Biochemist: How does a binder cover exposed leucines while accommodating the charged and polar side chains around them? That is the problem at this site on the PTS EIIA type-2 domain of the Haemophilus influenzae multiphosphoryl transfer protein.

The target sequence is LELSESNIHLNANAIDKQQAIEMAVSALVQAGNVENGYLQGMLARELQTSTFLGNGIAIPHGTLDTRLMVKKTGVQVFQFPQGIEWGEGNIAYVVIGIAARSDEHLSLLRQLTHVLSDEDTAAKLAKITDVAEFCAILMGE

The starting 67-residue minibinder is MTEEERKLLRIARELAKDIAKTFDELIESTDGEKSRKLERKLRVMLAIHGDMVHFITAVMEENRRKQ

Predicted starting complex, target first:
Amino acid sequence: LELSESNIHLNANAIDKQQAIEMAVSALVQAGNVENGYLQGMLARELQTSTFLGNGIAIPHGTLDTRLMVKKTGVQVFQFPQGIEWGEGNIAYVVIGIAARSDEHLSLLRQLTHVLSDEDTAAKLAKITDVAEFCAILMGE
Amino acid sequence: MTEEERKLLRIARELAKDIAKTFDELIESTDGEKSRKLERKLRVMLAIHGDMVHFITAVMEENRRKQ
């Protein structure tokens, strides 16, 4: 996983889940992780089952069909302090847009599991204002 | 089964081991606050594992169609 401060967008704002996903895909395109058109894959994947994990975190990503649009594995992380409705009363404060080739997709998810499953750590991520600290915590220090 | 599929299954299995350990911690917990935190941790781990399984079954299905 390649994660740097340029992949982390603190204090962001979006009006809803769709806009948050659009922002994540735009950042993935700009960073060279995905081709244009990846947006439809991420939206389609979200319709299959919600990517909300709990602890105020969502991990939107594409369908299997759109993995061929992935040029380079990476993530774009957005912090929405006001919260984004992610369905069924769930509120996401951290949205991690994921683009990964199949052989790296599950490794990335497992790597993030240890950080994201700790509710105290997740709460910190929702409120941190220091990009370097955010990055260090997400990488598991 | 392809090597890609085996690699993906191994990753999911390793998370399953982590999940089993978390179940053990919850089963043995006698503190209400600790139990609540472990339950939340478990829910997140299960959500991620479910996403992994969803991806793996899609890969396996695609590979069968290519035969």
């Amino acid at each position: 996983l390649e994660l740097s401060e340029s992949n982390i967008h603190l204090n962001a704002n979006a009006i809803d889940k769709q806009q948050a996903i659009e922002m994540a895909v735009s950042a993935l395109v700009q960073a060279g992780n995905v081709e244009n058109g990846y947006l439809q894959g991420m939206l389609a994947r979200e319709l299959q089952t919600s990517t909300f994990l709990g602890n105020g975190i969502a991990i939107p990503h594409g369908t299997l069909d759109t993995r061929l649009m992935v040029k380079k594995t990476g993530v774009q992380v957005f912090q929405f302090p006001q919260g984004i409705e992610w369905g069924e009363g769930n509120i996401a404060y951290v949205v991690i847009g994921i683009a990964a080739r199949s052989d790296e997709h599950l490794s990335l998810l497992r790597q993030l599991t240890h950080v994201l499953s700790d509710e105290d750590t997740a709460a910190k991520l929702a409120k941190i204002t220091d990009v370097a600290e955010f990055c260090a915590i997400l990488m598991g220090e | 089964m392809t090597e890609e599929e085996r690699k993906l299954l191994r990753i999911a299995r390793e998370l399953a081991k982590d999940i089993a350990k978390t179940f053990d911690e919850l089963i043995e917990s006698t503190d209400g606050e600790k139990s609540r935190k472990l339950e939340r941790k478990l829910r997140v781990m299960l959500a991620i594992h479910g996403d992994m399984v969803h991806f793996i079954t899609a890969v396996m299905e695609e590979n069968r169609r290519k035969q």

Structural biologist: Every structure here, and every gain, loss or lack of change in binding, is computed rather than measured. Two binder helices cover target L53, L106 and L109, with target R45, R110 and E119 nearby. Each trial mutates the parent, meaning the best binder so far.

Biochemist: Estimate whether R43→S, D51→Y and F55→T improve, impair or maintain binding.

Structural biologist: They likely maintain it, so the parent stays. Binder Y51 trades a salt bridge to target R45 for packing that includes target I59, H105 and L109, while T55 keeps only target L106. The gain and loss may cancel. Binder S43 just grazes target L53.

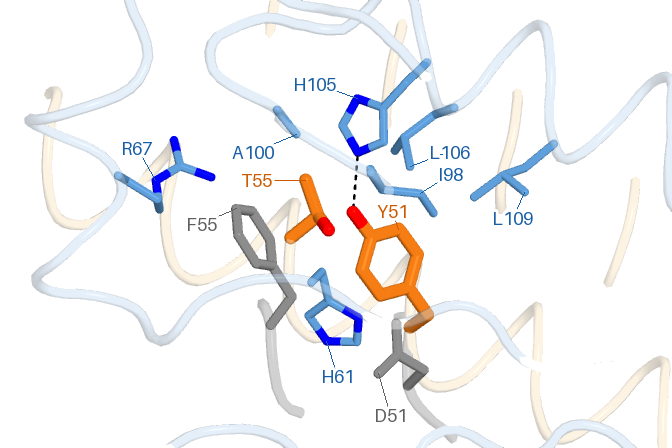
D51→Y and F55→T near target H61, H105 and L106, with old side chains gray, new ones orange and target residues blue. In every panel, a dashed line is a polar contact in that particular model; the discussion ignores those that don't recur across predictions.

Biochemist: What consequence does L8→M have for binding?

Structural biologist: Essentially none is predicted, and it is not kept. Methionine preserves leucine's contacts with target D103 and L106 and adds S102, suggesting that either hydrophobic side chain serves.

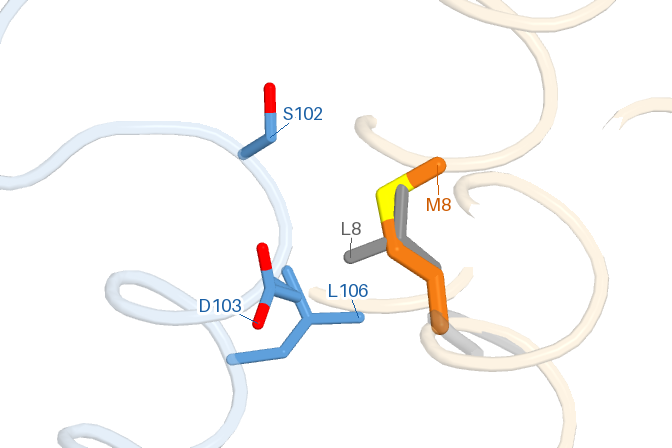
L8→M beside target S102, D103 and L106.

Biochemist: How do E4→Q, L8→A and V44→K look for binding?

Structural biologist: Very poor: predicted binding deteriorates sharply, and the parent stays. The variant cannot be placed reliably, so its contacts are unknown. Binder V44 sits against target L53, G54 and S117, where a long, charged lysine may fit badly, but the other mutations could also contribute.

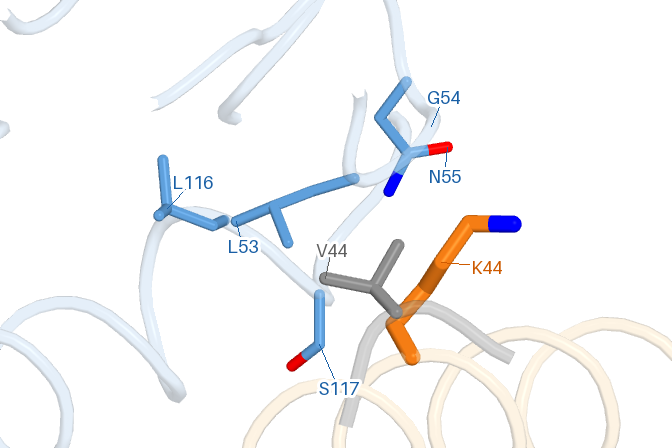
V44→K with target L53, G54 and S117.

Biochemist: Would L8→M, T22→V and E62→D make it bind any differently from the parent?

Structural biologist: Essentially no differently, by prediction, so none is kept. The shorter D62 still meets target L64 but loses the salt bridge to target R67. Binder M8 again adds target S102, and V22 has no stable contact.

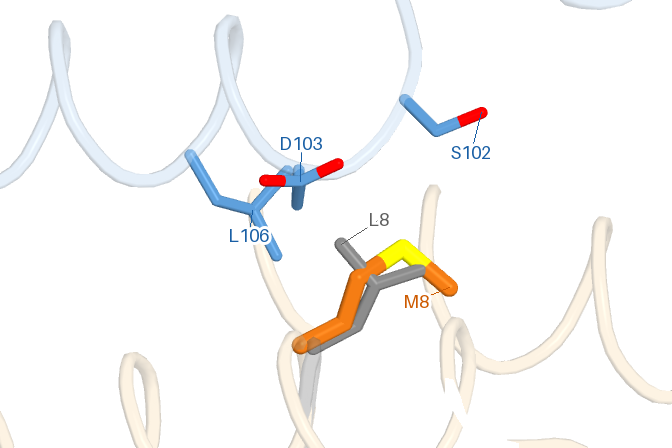
L8→M among target S102, D103 and L106.

Biochemist: Do L8→S, F55→I and E62→Q tend to improve or spoil binding?

Structural biologist: They seem to do neither in the model, and the parent stands. Binder S8 only brushes target L106, I55 gives up target L64 and S102, and Q62 loses the bridge to target R67. New contacts from binder E4 and K7 to target D103 may compensate.

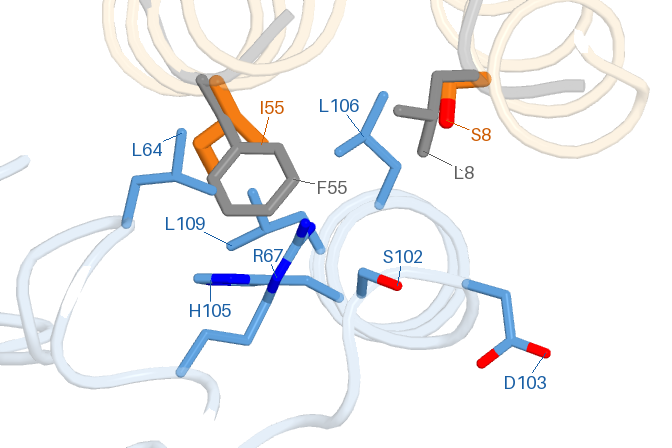
F55→I and L8→S near target D103, H105 and L106.

Biochemist: What is the expected affinity change for D51→E, H54→M and A58→D?

Structural biologist: None to speak of, so they are dropped. Binder E51 keeps aspartate's bonds to target R45 and H61, D58 still meets target L64, and M54 finds no lasting partner.

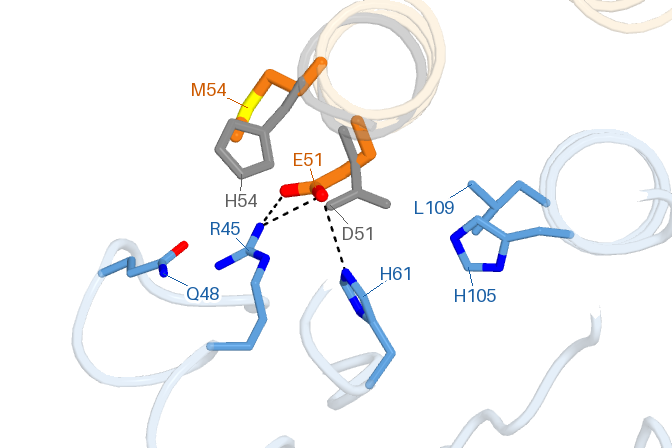
D51→E and H54→M near target R45, Q48 and H61.

Biochemist: What is your estimate for R40→Q, D51→N and H54→M?

Structural biologist: They likely improve binding, and this becomes the parent. Binder Q40 replaces a salt bridge to target E119 with a hydrogen bond to target N55. Binder N51 now hydrogen-bonds to target R45 instead of pairing charges, and M54 lies against target R45 and Q48. Neutral amides may cost less to strip of water, but no mutation is isolated.

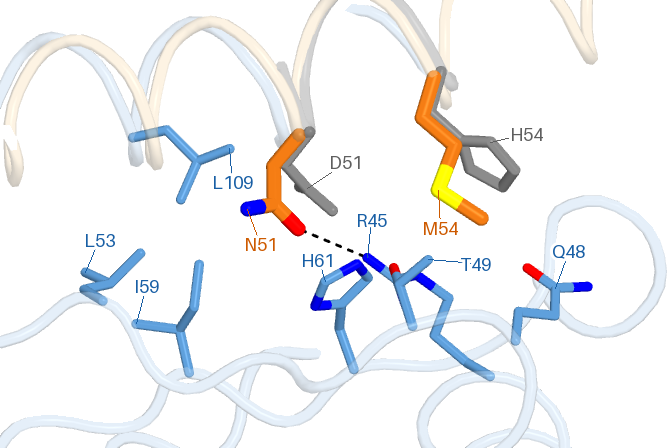
D51→N and H54→M near target R45, Q48 and H61.

Biochemist: What follows from T22→V, E33→D and F55→T?

Structural biologist: Predicted binding becomes slightly stronger, and all three carry forward. Binder T55 keeps target L106 but releases target L64 and S102, while binder V22 and D33 make no persistent contact. The contacts don't explain the gain.

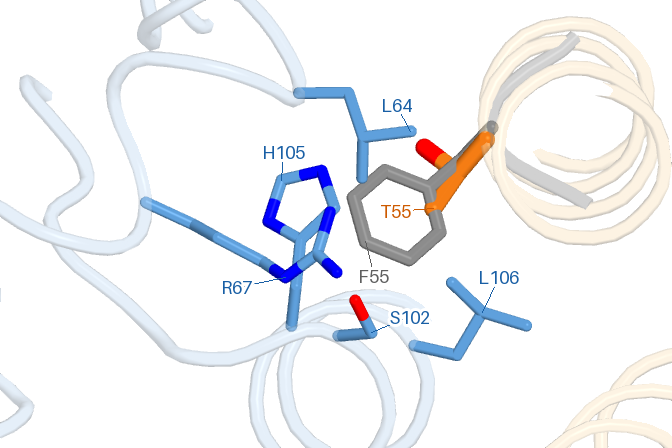
F55→T near target L64, S102 and L106.

Biochemist: How do L8→M, A20→G and E25→A look?

Structural biologist: Mildly promising: computed binding improves slightly, giving a new parent. Binder M8 has the same partners as leucine here, and G20 and A25 have none. Binder K41 gains a hydrogen bond to target S117, and N51 switches its bond from target R45 to H105, so the benefit may be indirect.

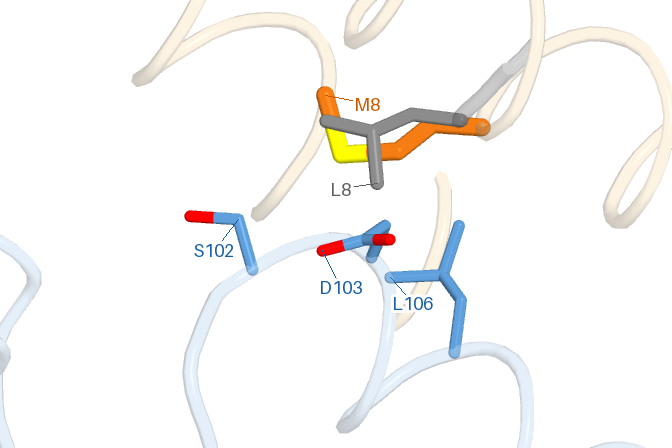
L8→M next to target S102, D103 and L106.

Biochemist: Would I11→W, L15→T and V44→L leave it binding any differently?

Structural biologist: Yes, far more weakly by prediction, so the parent stays. Binder W11 retains target L106, S107 and R110, T15 loses target T113, and L44 exchanges target G54 for N55 and L116. Extra bulk or lost hydrophobic cover could be responsible.

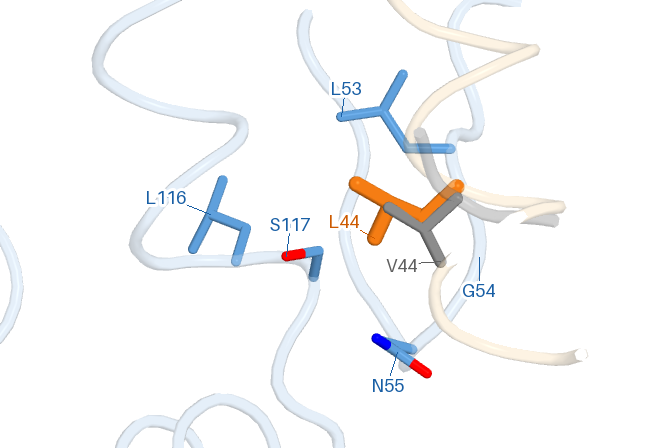
V44→L near target L53, N55, L116 and S117.

Biochemist: Does M52→Y tend to improve or spoil binding?

Structural biologist: It is predicted to spoil it badly, and is dropped. Binder M52 nestles against target L106, L109 and R110, whereas tyrosine reaches only L106. A flexible chain probably fits where a rigid ring cannot.

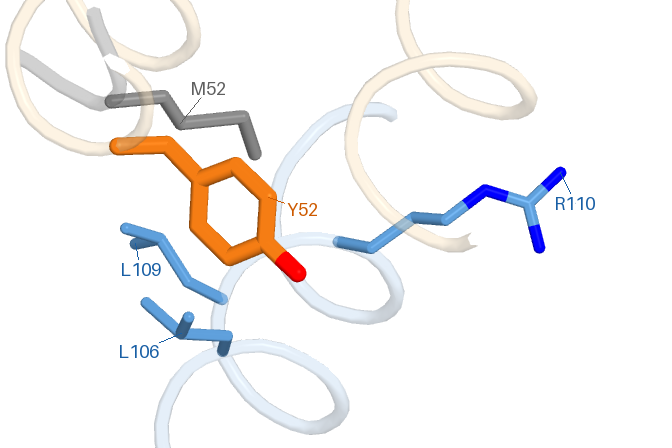
M52→Y beside target L106, L109 and R110.

Biochemist: What affinity change is expected for K7→R, D18→W and N51→L?

Structural biologist: A predicted decrease, so none is kept. Binder R7 preserves the salt bridge to target D103, but W18 loses the bridge to target R110 and the hydrogen bond to target H114. Binder L51 touches target I59 and H61 but cannot hydrogen-bond to H105. The new packing may not repay those polar losses.

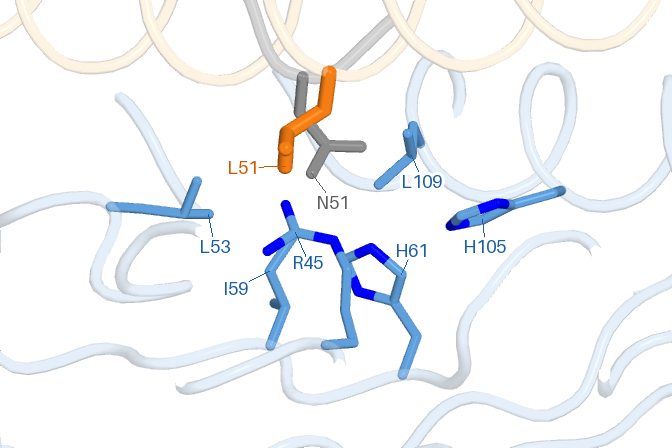
N51→L near target I59, H61 and H105.

Biochemist: Estimate the effect of M45→N, N51→D and M54→Y.

Structural biologist: They likely impair binding, and the parent stands. Binder D51 regains the bridge to target R45, Y54 hydrogen-bonds to target Q48, and N45 swaps packing against target T113 for a bond to S117. Meanwhile, binder D18 loses target H114. The added polar bonds may not cover the cost of displacing water.

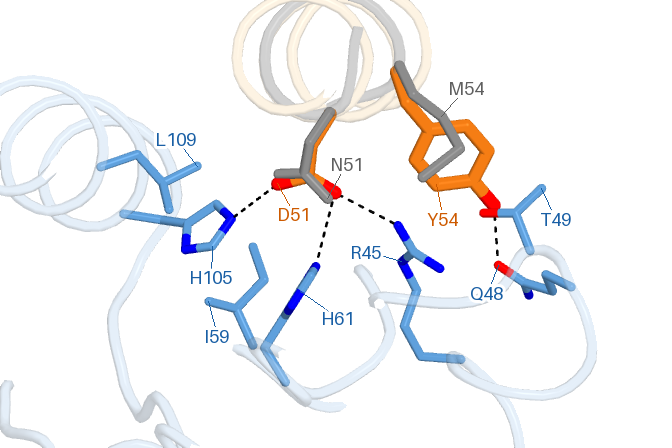
N51→D and M54→Y near target R45, Q48, H61 and H105.

Biochemist: What consequence does M8→L have?

Structural biologist: Modelled binding is about unchanged, so methionine stays. Leucine keeps target D103 and L106 and loses S102. This argues against crediting binder M8 alone for the earlier gain.

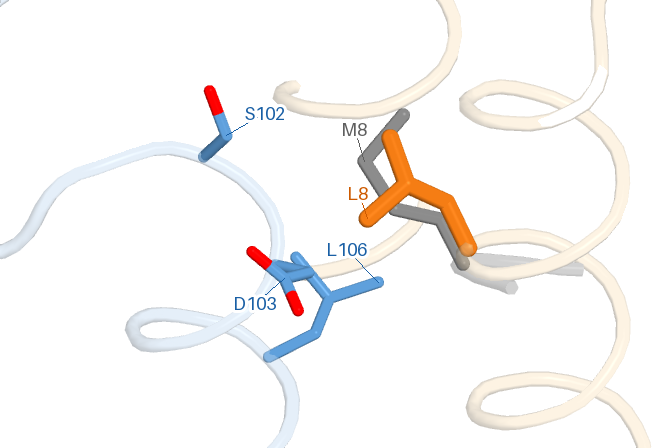
M8→L beside target S102, D103 and L106.

Biochemist: How do K37→N, V44→S and M52→Y look?

Structural biologist: Very poor: predicted binding falls steeply, and they are discarded. No trustworthy arrangement emerges. In the parent, K37 pairs with target D120 and V44 covers target L53. M52→Y is already very damaging alone, so the other two cannot be judged.

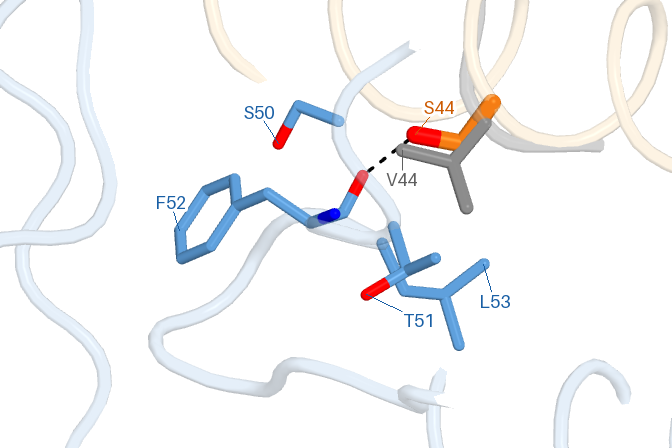
V44→S, with the old binder laid onto the new pose, near target S50, T51, F52 and L53.

Biochemist: Would A58→E make it bind any differently?

Structural biologist: Yes, slightly more strongly in the model, and it becomes the parent. Alanine skims target L64, and glutamate only skims target Q48 and L64. Binder T55 gains contact with target S102, which may help, but the cause is unclear.

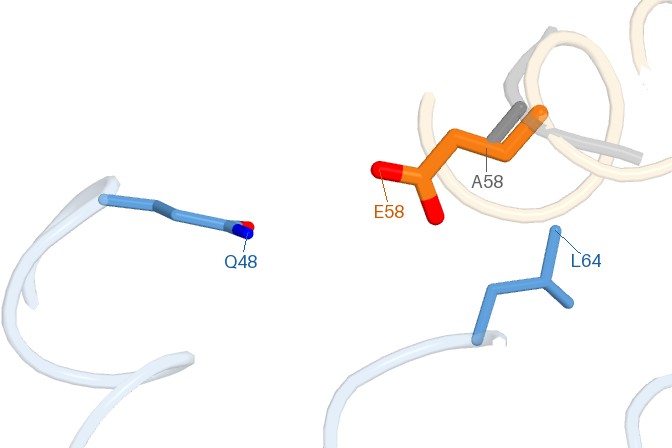
A58→E near target Q48 and L64.

Biochemist: Do K17→E, R36→K and Q40→R tend to help or harm binding?

Structural biologist: Neither, by prediction, so the parent stays. Binder K36 loses the salt bridge to target E119 while R40 forms one, plausibly an even exchange. Binder E17 has no stable target partner.

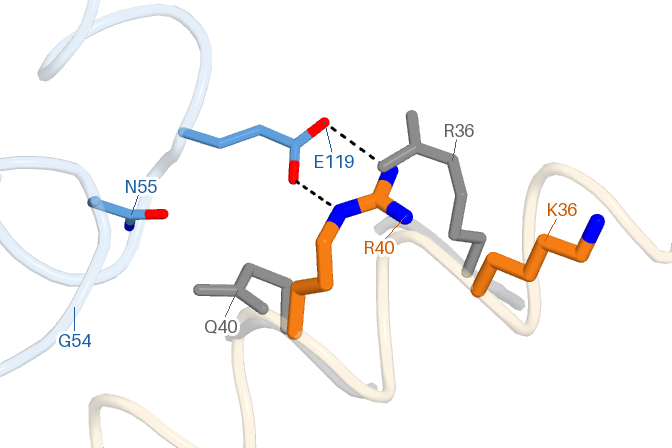
Q40→R and R36→K near target G54, N55 and E119.

Biochemist: Which design is best overall?

Structural biologist: The current parent, with a confidently modelled interface and far better predicted binding than the start. It carries L8→M, A20→G, T22→V, E25→A, E33→D, R40→Q, D51→N, H54→M, F55→T and A58→E.

Its sequence is MTEEERKMLRIARELAKDIGKVFDALIESTDGDKSRKLEQKLRVMLAIHGNMVMTITEVMEENRRKQ

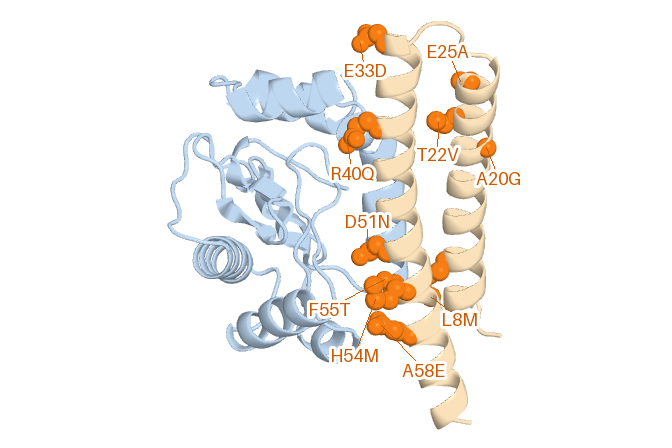
The whole final complex, with the target pale blue, the binder pale orange and side chains that differ from the start as orange spheres.

Biochemist: What does this target want from a binder?

Structural biologist: The predictions favor a hydrophobic, nonaromatic core: binder I11, L15, V44, M45, I48 and M52 covering target L53, L106, L109 and T113. The clearest case is flexible methionine at 52. Valine at 44 looks worth keeping, although it is only ever replaced alongside other residues. Position 8 accepts leucine or methionine, and 55 needs no ring.

Around that core, the favored design has a neutral amide at binder 51, bonding to target H61 and H105, and glutamate at 58. Binder K7, D18, R36 and K37 pair with target D103, R110, E119 and D120, respectively, though no single bridge is shown to be essential.

The predictions disfavor tyrosine at binder 52 and, less certainly, combinations that put bulkier or polar side chains in the core or strip the polar bonds at 18 and 51. Extra contacts alone do not assure better predicted binding.